# Mutations in a minibinder against an XRE-family transcriptional regulator

The target was a DNA-binding transcriptional regulator with an XRE-family HTH domain, from Eubacteriales.

Target sequence: MMMDFAGRLKRLRIEKGYSQATLAKKITDAGQKPGEASIAKYENGRIYPNLQTAACMADCFGVSIDYLACGEKAAVVSVDGLTDEQINLMTELTRALRQQNKGRRGNPKSTPTPERQELVFKRVAQFLK

Starting binder sequence: SGIERERRRLERRLQEHENKVAILKLVLRVLAIFYSLNAAAGNRAVMAEIRRLTARTTPVLRESTRQAAETARQIAAL

Modelled complex:
């Protein structure tokens, strides 16, 4: 439980070099209610901020609200700015990953066909140019 | 302002590098899956093709990762 929301909040604050007062000021400057006395309570797990305050904190730390709330640092691919070629490659790679789960149970219908594998090889080779 | 325009330019460039890095990591994961499937099936020619693509992918991932880190440093220096 220590690496839950409370522990992540404290770690992120310290990593940014913010005091509790500094973080409270940044939240207040972003238009949230004065809750600066509550930062210590958030970090001790006594209370949880509302969604708007949590989103404000996430913005201050430069992380997603999902990371702040859940703690996963999974790589996130932003689709913003992807070319059509990149989207097509991502589509084929994602399909292959879904088929892996089915194929690992020995289901031949779920195993990528030679034609689908060759398509992936071709698109990877083009992407690498 | 000129600094704000430069920050937006660098942030867009950083996103482009990060997208490329994420795609290349996914490529390596899928190639590893295909390698295992073809090893189980005994398809040595396909295994060789996968090895060649993996060898081509790895240095591109390394360079894109370096470029992302350099771009992040440029943003931090503003």
């Amino acid at each position: 439980m220590m690496m839950d929301f409370a522990g992540r909040l404290k770690r992120l604050r310290i990593e940014k070099g913010y005091s509790q007062a500094t973080l409270a000021k940044k939240i207040t400057d972003a238009g949230q209610k004065p809750g600066e006395a509550s930062i210590a309570k958030y970090e001790n797990g006594r209370i949880y901020p509302n969604l708007q305050t949590a989103a404000c904190m996430a913005d201050c730390f430069g992380v997603s609200i999902d990371y702040l709330a859940c703690g996963e640092k999974a790589a996130v691919v932003s689709v913003d700015g992807l070319t059509d070629e990149q989207i097509n490659l991502m589509t084929e790679l994602t399909r292959a990953l879904r088929q892996q789960n089915k194929g690992r149970r020995g289901n031949p219908k779920s195993t990528p066909t030679p034609e689908r594998q060759e398509l992936v090889f071709k698109r990877v080779a083009q992407f690498l140019k | 302002s000129g600094i704000e325009r430069e920050r937006r330019r660098l942030e867009r460039r950083l996103q482009e590098h990060e997208n490329k890095v994420a795609i290349l990591k996914l490529v390596l994961r899928v190639l590893a899956i295909f390698y295992s499937l073809n090893a189980a099936a005994g398809n040595r020619a396909v295994m060789a093709e996968i090895r060649r693509l993996t060898a081509r992918t790895t240095p591109v991932l390394r360079e894109s990762t370096r470029q992302a880190a350099e771009t992040a440093r440029q943003i931090a220096a503003l």

Every structure and binding outcome described here came from prediction, and none from measurement.

## Step 1: V to Y at position 30 and F to M at position 34

In binder helix 1, V30 touched target L93, A96 and L97, while F34 lay among target A96, P112, Q117, V120 and F121. Predicted binding was essentially unaffected by the two mutations, and the starting design remained the running best.

M34 kept only target P112 and Q117, but Y30 reached target V120 and F121. The new ring may have compensated for the one removed.

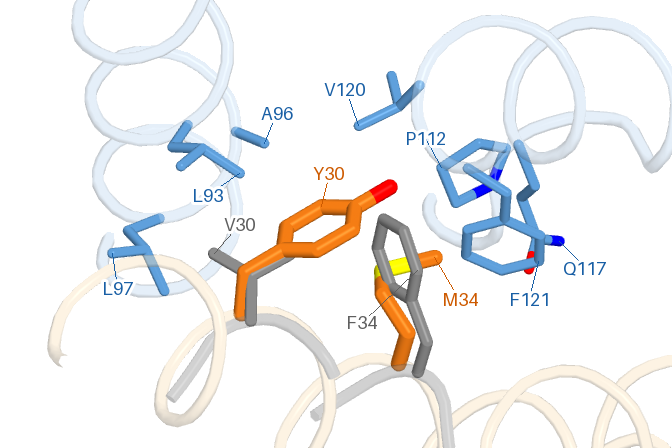
V to Y at position 30 and F to M at position 34, with old side chains gray, new ones orange, and target residues including L93, V120 and F121 blue. These views use one predicted model apiece and draw its polar contacts as dashes; the text follows the consensus of the predictions, so the two can differ.

## Step 2: R to E at position 5

Binder R5, early in helix 1, had no consistent target contact. The modeled charge reversal appeared to leave binding unchanged and was not kept. E5 also stayed clear of the target, which probably explained the tolerance.

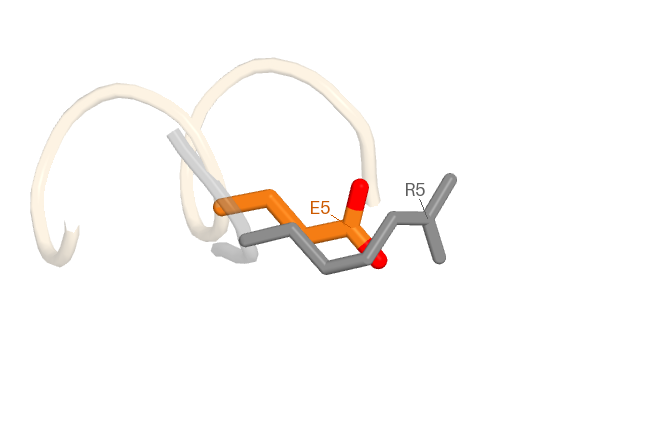
R to E at position 5, with no target residue near enough to draw.

## Step 3: F to D at position 34

This mutation replaced the binder ring lying against target A96, P112, Q117, V120 and F121. Predicted affinity fell sharply, and F34 was retained.

The variant could not be placed reliably on the target. A short, charged side chain presumably suited this largely nonpolar site poorly.

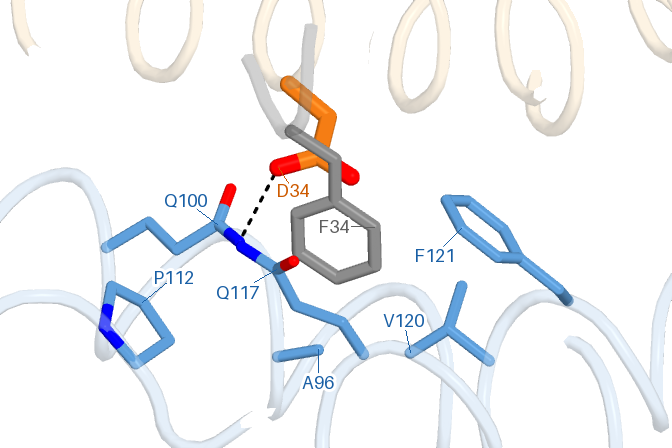
F to D at position 34, with target A96, P112, Q117, V120 and F121.

## Step 4: I to V at position 33 and V to L at position 46

Binder I33 touched target Q100, and V46, in binder helix 2, touched target F121. The variant was predicted to be better able to bind and became the running best.

V33 still met target Q100, whereas L46 moved to target P114 and E118. The longer reach of leucine may have helped, but the two contributions were not separated.

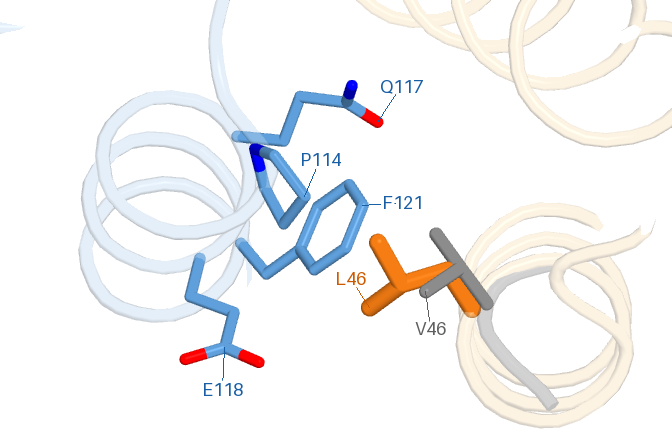
V to L at position 46, with target P114, Q117, E118 and F121.

## Step 5: L to T at position 26

Binder L26 rested against target L93. The computed verdict on threonine was neutral, so L26 stayed.

T26 touched target M90 and L93, suggesting that a smaller side chain sufficed. New contacts elsewhere, including a salt bridge from binder R29 to target D66, brought no net benefit.

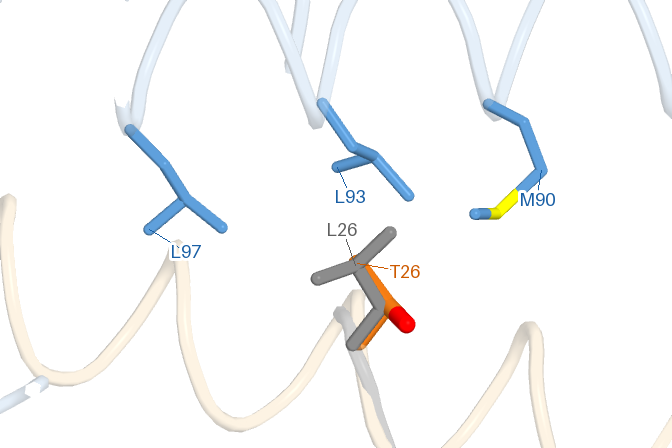
L to T at position 26, with target M90, L93 and L97 and the old binder overlaid on the new pose.

## Step 6: L to D at position 37 and L to R at position 53

Binder L37 touched target loop residue P112, and L53 lay against target F121 and A125. Predicted binding was worse than that of the running best, and both mutations were dropped.

D37 shifted to target T111. R53 hydrogen-bonded to the backbone of target F121 but lost A125. Either exchange of leucine for a charged residue could have weakened nonpolar packing.

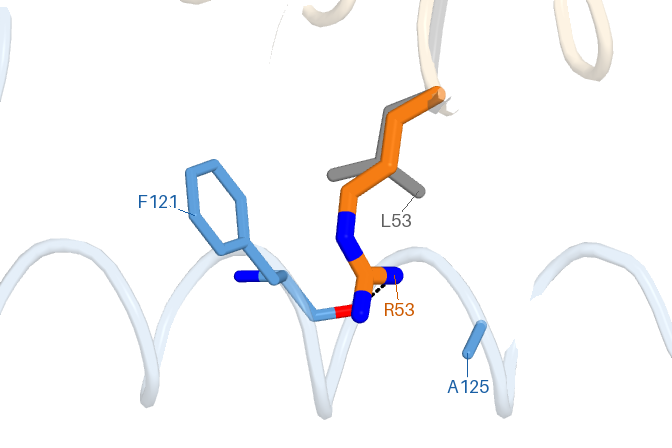
L to R at position 53, with target F121 and A125 and the old binder overlaid on the new pose.

## Step 7: L to K at position 31 and I to L at position 50

Binder L31 and I50 met target F121 from different helices. Predicted binding was greatly diminished by the pair, which was discarded.

L50 still touched target F121, while K31 made no lasting contact. Losing a hydrophobic partner for that ring was the likelier cause, although neither mutation was tested alone.

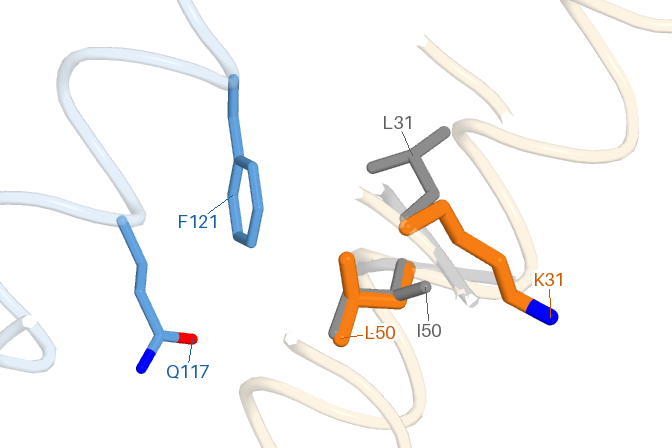
L to K at position 31 and I to L at position 50, with target Q117 and F121.

## Step 8: F to I at position 34

Binder F34 spanned target A96, P112, Q117, V120 and F121. In the model, isoleucine appeared to impair binding severely and was rejected.

I34 reached only target Q117, and binder L37 lost target P112. Hydrophobicity alone seemed insufficient without the reach of the ring.

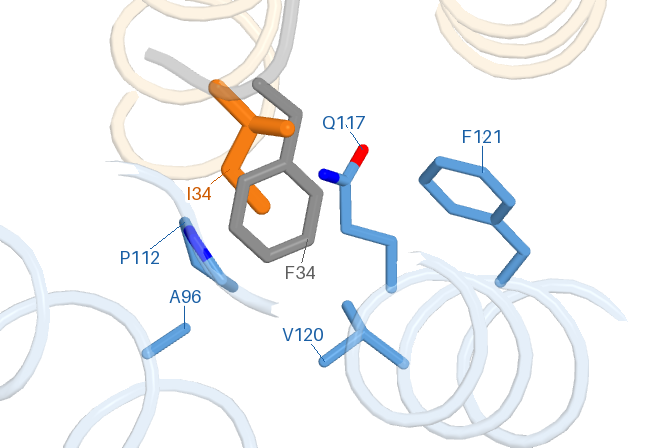
F to I at position 34, with target A96, P112, Q117, V120 and F121.

## Step 9: F to H at position 34

A smaller, more polar ring replaced binder F34 in the same target pocket. Predicted affinity slipped, and the running best stood.

H34 kept target Q117 and F121 but lost A96, P112 and V120. Its flat ring probably reproduced only part of the phenylalanine packing.

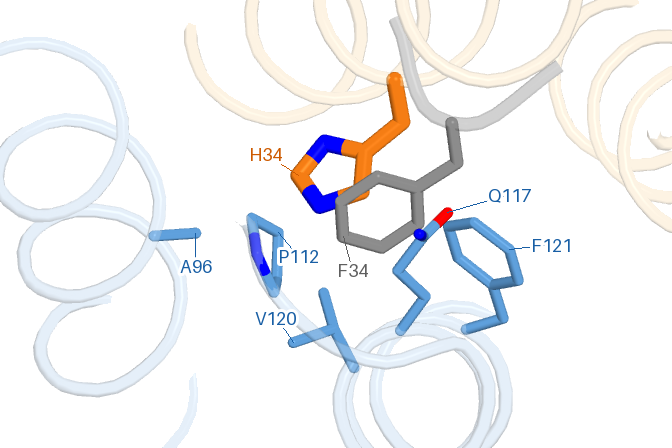
F to H at position 34, with target A96, P112, Q117, V120 and F121.

## Step 10: V to W at position 30

Binder V30 sat against target L93 and L97. The tryptophan variant was predicted to be far less able to bind and was set aside.

W30 kept both contacts, but binder I23, V27 and V33 lost target L89, L93 and Q100, respectively. The bulky double ring may have pushed helix 1 out of its close fit.

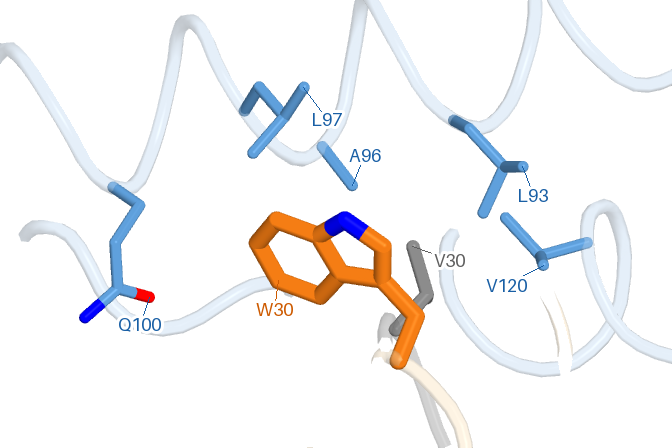
V to W at position 30, with target L93, A96, L97, Q100 and V120.

## Step 11: L to S at position 24 and L to T at position 46

Binder L24 touched target F127, and L46 touched target P114 and E118. The computed verdict was neutral, and the pair was not adopted.

S24 only grazed target F127, while T46 settled against target F121. Both changes may have been minor, or they may have offset each other.

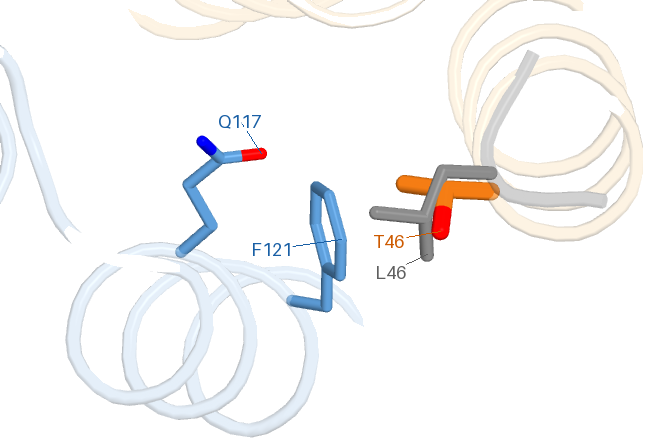
L to T at position 46, with target Q117 and F121 and the old binder overlaid on the new pose.

## Step 12: L to E at position 26 and L to Y at position 46

Binder L26 contacted target L93, and L46 contacted target P114 and E118. Modeled binding was worse than that of the running best, so both leucines stayed.

E26 lay against target M90 and L93. Y46 added target Q117 and F121 and a hydrogen bond to E118, but binder L31 lost target F121. A charge on nonpolar surface, or crowding by tyrosine, may have outweighed the added contacts.

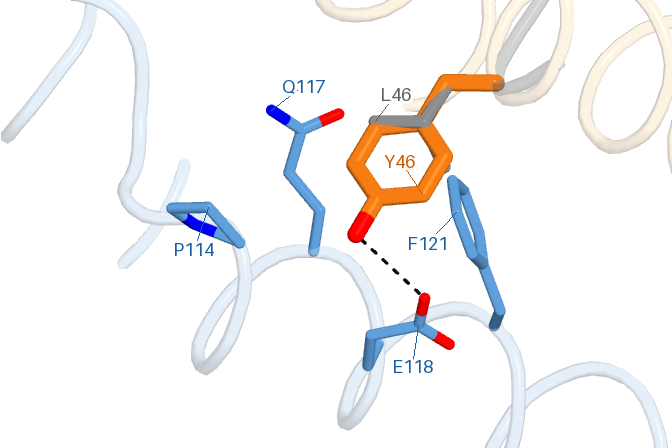
L to Y at position 46, with target P114, Q117, E118 and F121 and the old binder overlaid on the new pose.

## Step 13: V to W at position 33 and L to T at position 46

Binder V33 touched only target Q100, while L46 met target P114 and E118. Predicted binding was enhanced by the pair, and both mutations were carried forward.

W33 spread across target A96, Q99, Q100 and P112, and T46 contacted target F121. The broad ring plausibly helped by bridging the target's helix and loop, though its effect was not isolated.

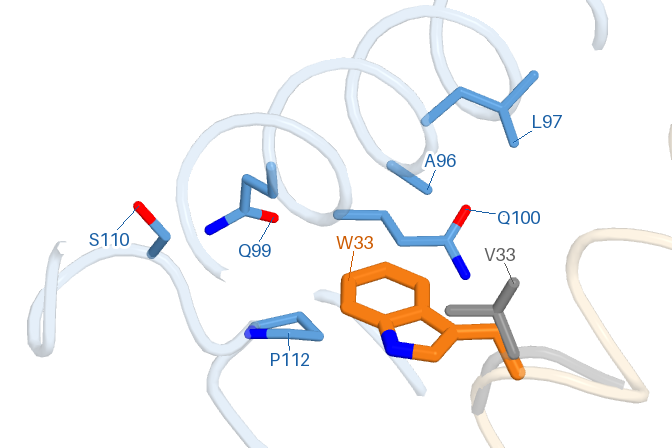
V to W at position 33, with target A96, Q99, Q100 and P112.

## Step 14: I to F at position 23 and F to Q at position 34

Binder I23 nestled among target Q86, L89, M90 and F127, and F34 filled the site beside target V120 and F121. The modeled mutations appeared to impair binding severely, and neither was kept.

No reliable bound arrangement emerged. Removing F34 could have been enough, given earlier steps, so the effect of F23 remained unknown.

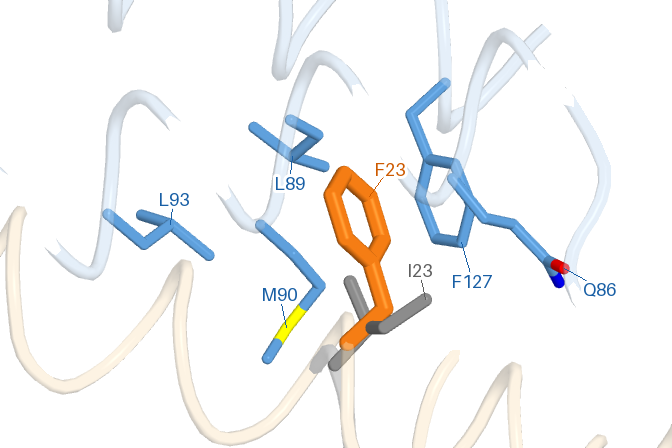
I to F at position 23, with target Q86, L89, M90 and F127 and the variant overlaid on the earlier design's pose.

## Step 15: L to R at position 53

Binder L53, which touched target F121 and A125, was now mutated alone. Predicted affinity dropped steeply, and leucine was retained.

As in step 6, R53 hydrogen-bonded to the backbone of target F121 and lost A125, while binder R56 lost target L128. The hydrogen bond apparently could not repay the lost packing and the cost of drawing a charge out of water.

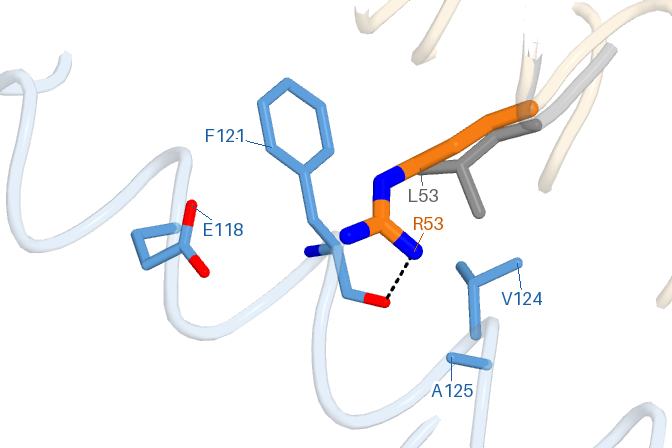
L to R at position 53, with target E118, F121, V124 and A125.

## Step 16: W to Y at position 33

Binder W33 covered target A96, Q99, Q100 and P112. The tyrosine variant was predicted to be better able to bind and became the running best.

Y33 touched only target Q100 and P112, so the contacts did not explain the gain. A smaller ring with a hydroxyl may have suited this partly polar site.

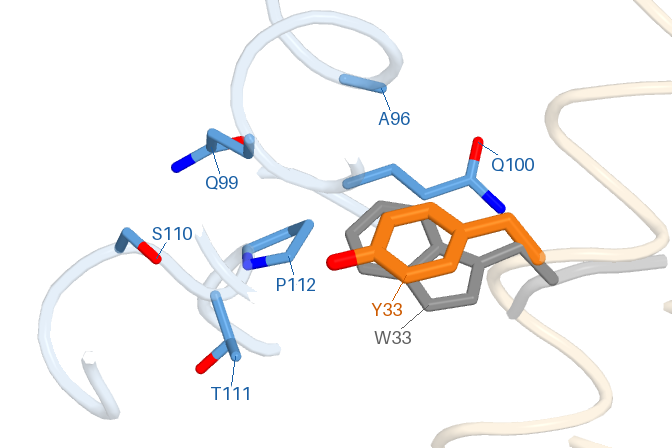
W to Y at position 33, with target A96, Q99, Q100 and P112.

## Step 17: V to E at position 30 and E to Y at position 49

Binder V30 touched target L93, A96 and L97, and E49 lay on target F121 near the like-charged target E118. The computed verdict was strongly unfavorable, and the pair was dropped.

Y49 kept target F121 and removed the charge repulsion, but E30 placed a carboxylate against target L93 and L97. That mismatch was the more likely cause, though it was not tested separately.

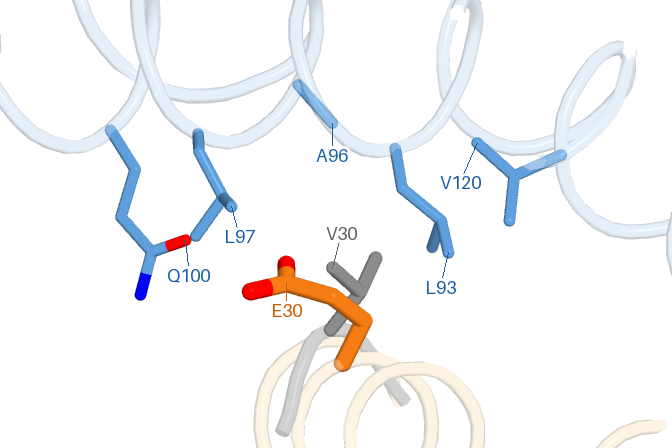
V to E at position 30, with target L93, A96, L97, Q100 and V120.

## Step 18: L to F at position 31 and A to K at position 41

Binder L31 touched target F121, while A41 had no stable contact. Predicted binding was on par with that of the running best, which was kept.

F31 met target F121 and V124, and K41 stayed off the interface. Position 31 seemed to accept a larger hydrophobic residue.

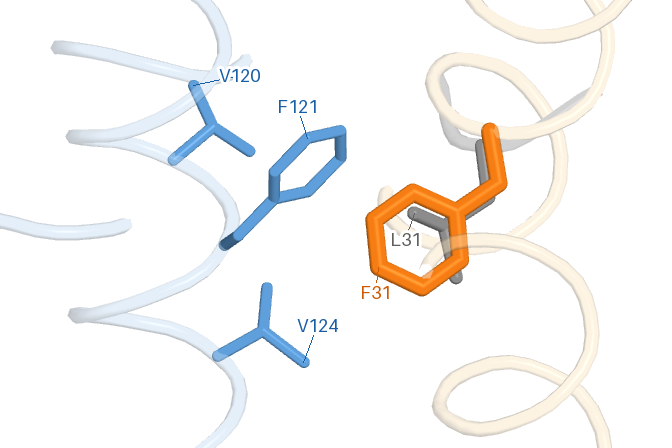
L to F at position 31, with target V120, F121 and V124.

## The resulting design: I to Y at position 33 and V to T at position 46

The best design overall came from step 16. It had a confidently modeled interface and was predicted to bind far better than the start.

Final binder sequence: SGIERERRRLERRLQEHENKVAILKLVLRVLAYFYSLNAAAGNRATMAEIRRLTARTTPVLRESTRQAAETARQIAAL

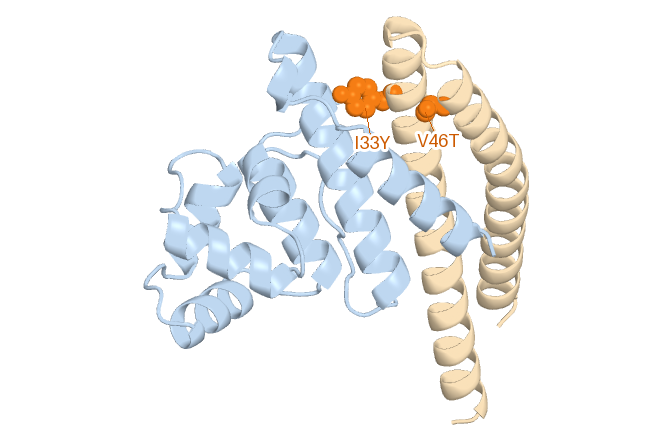
The final complex, with the target pale blue, the binder pale orange and side chains that differ from the start as orange spheres.

The predictions favored a largely nonpolar binder face, with F34 reaching target A96, P112, Q117, V120 and F121, and with binder L31, I50 and L53 gathered around target F121. Compact V30 suited target L93 and L97. Binder I23 and V27 extended the packing, and binder N19 and N38 hydrogen-bonded to target G81 and Q117, although none of these was tested alone. Tyrosine was preferred at position 33, against target Q100 and P112, and was accompanied by a small threonine at 46.

The predictions disfavored arginine at 53, tryptophan at 30, and paired mutations that put a charge at 26, 30, 31 or 37. Replacing F34 was tolerated only when methionine there came with tyrosine at 30. Extra contacts or hydrogen bonds did not ensure better predicted binding, particularly when existing nonpolar packing was lost.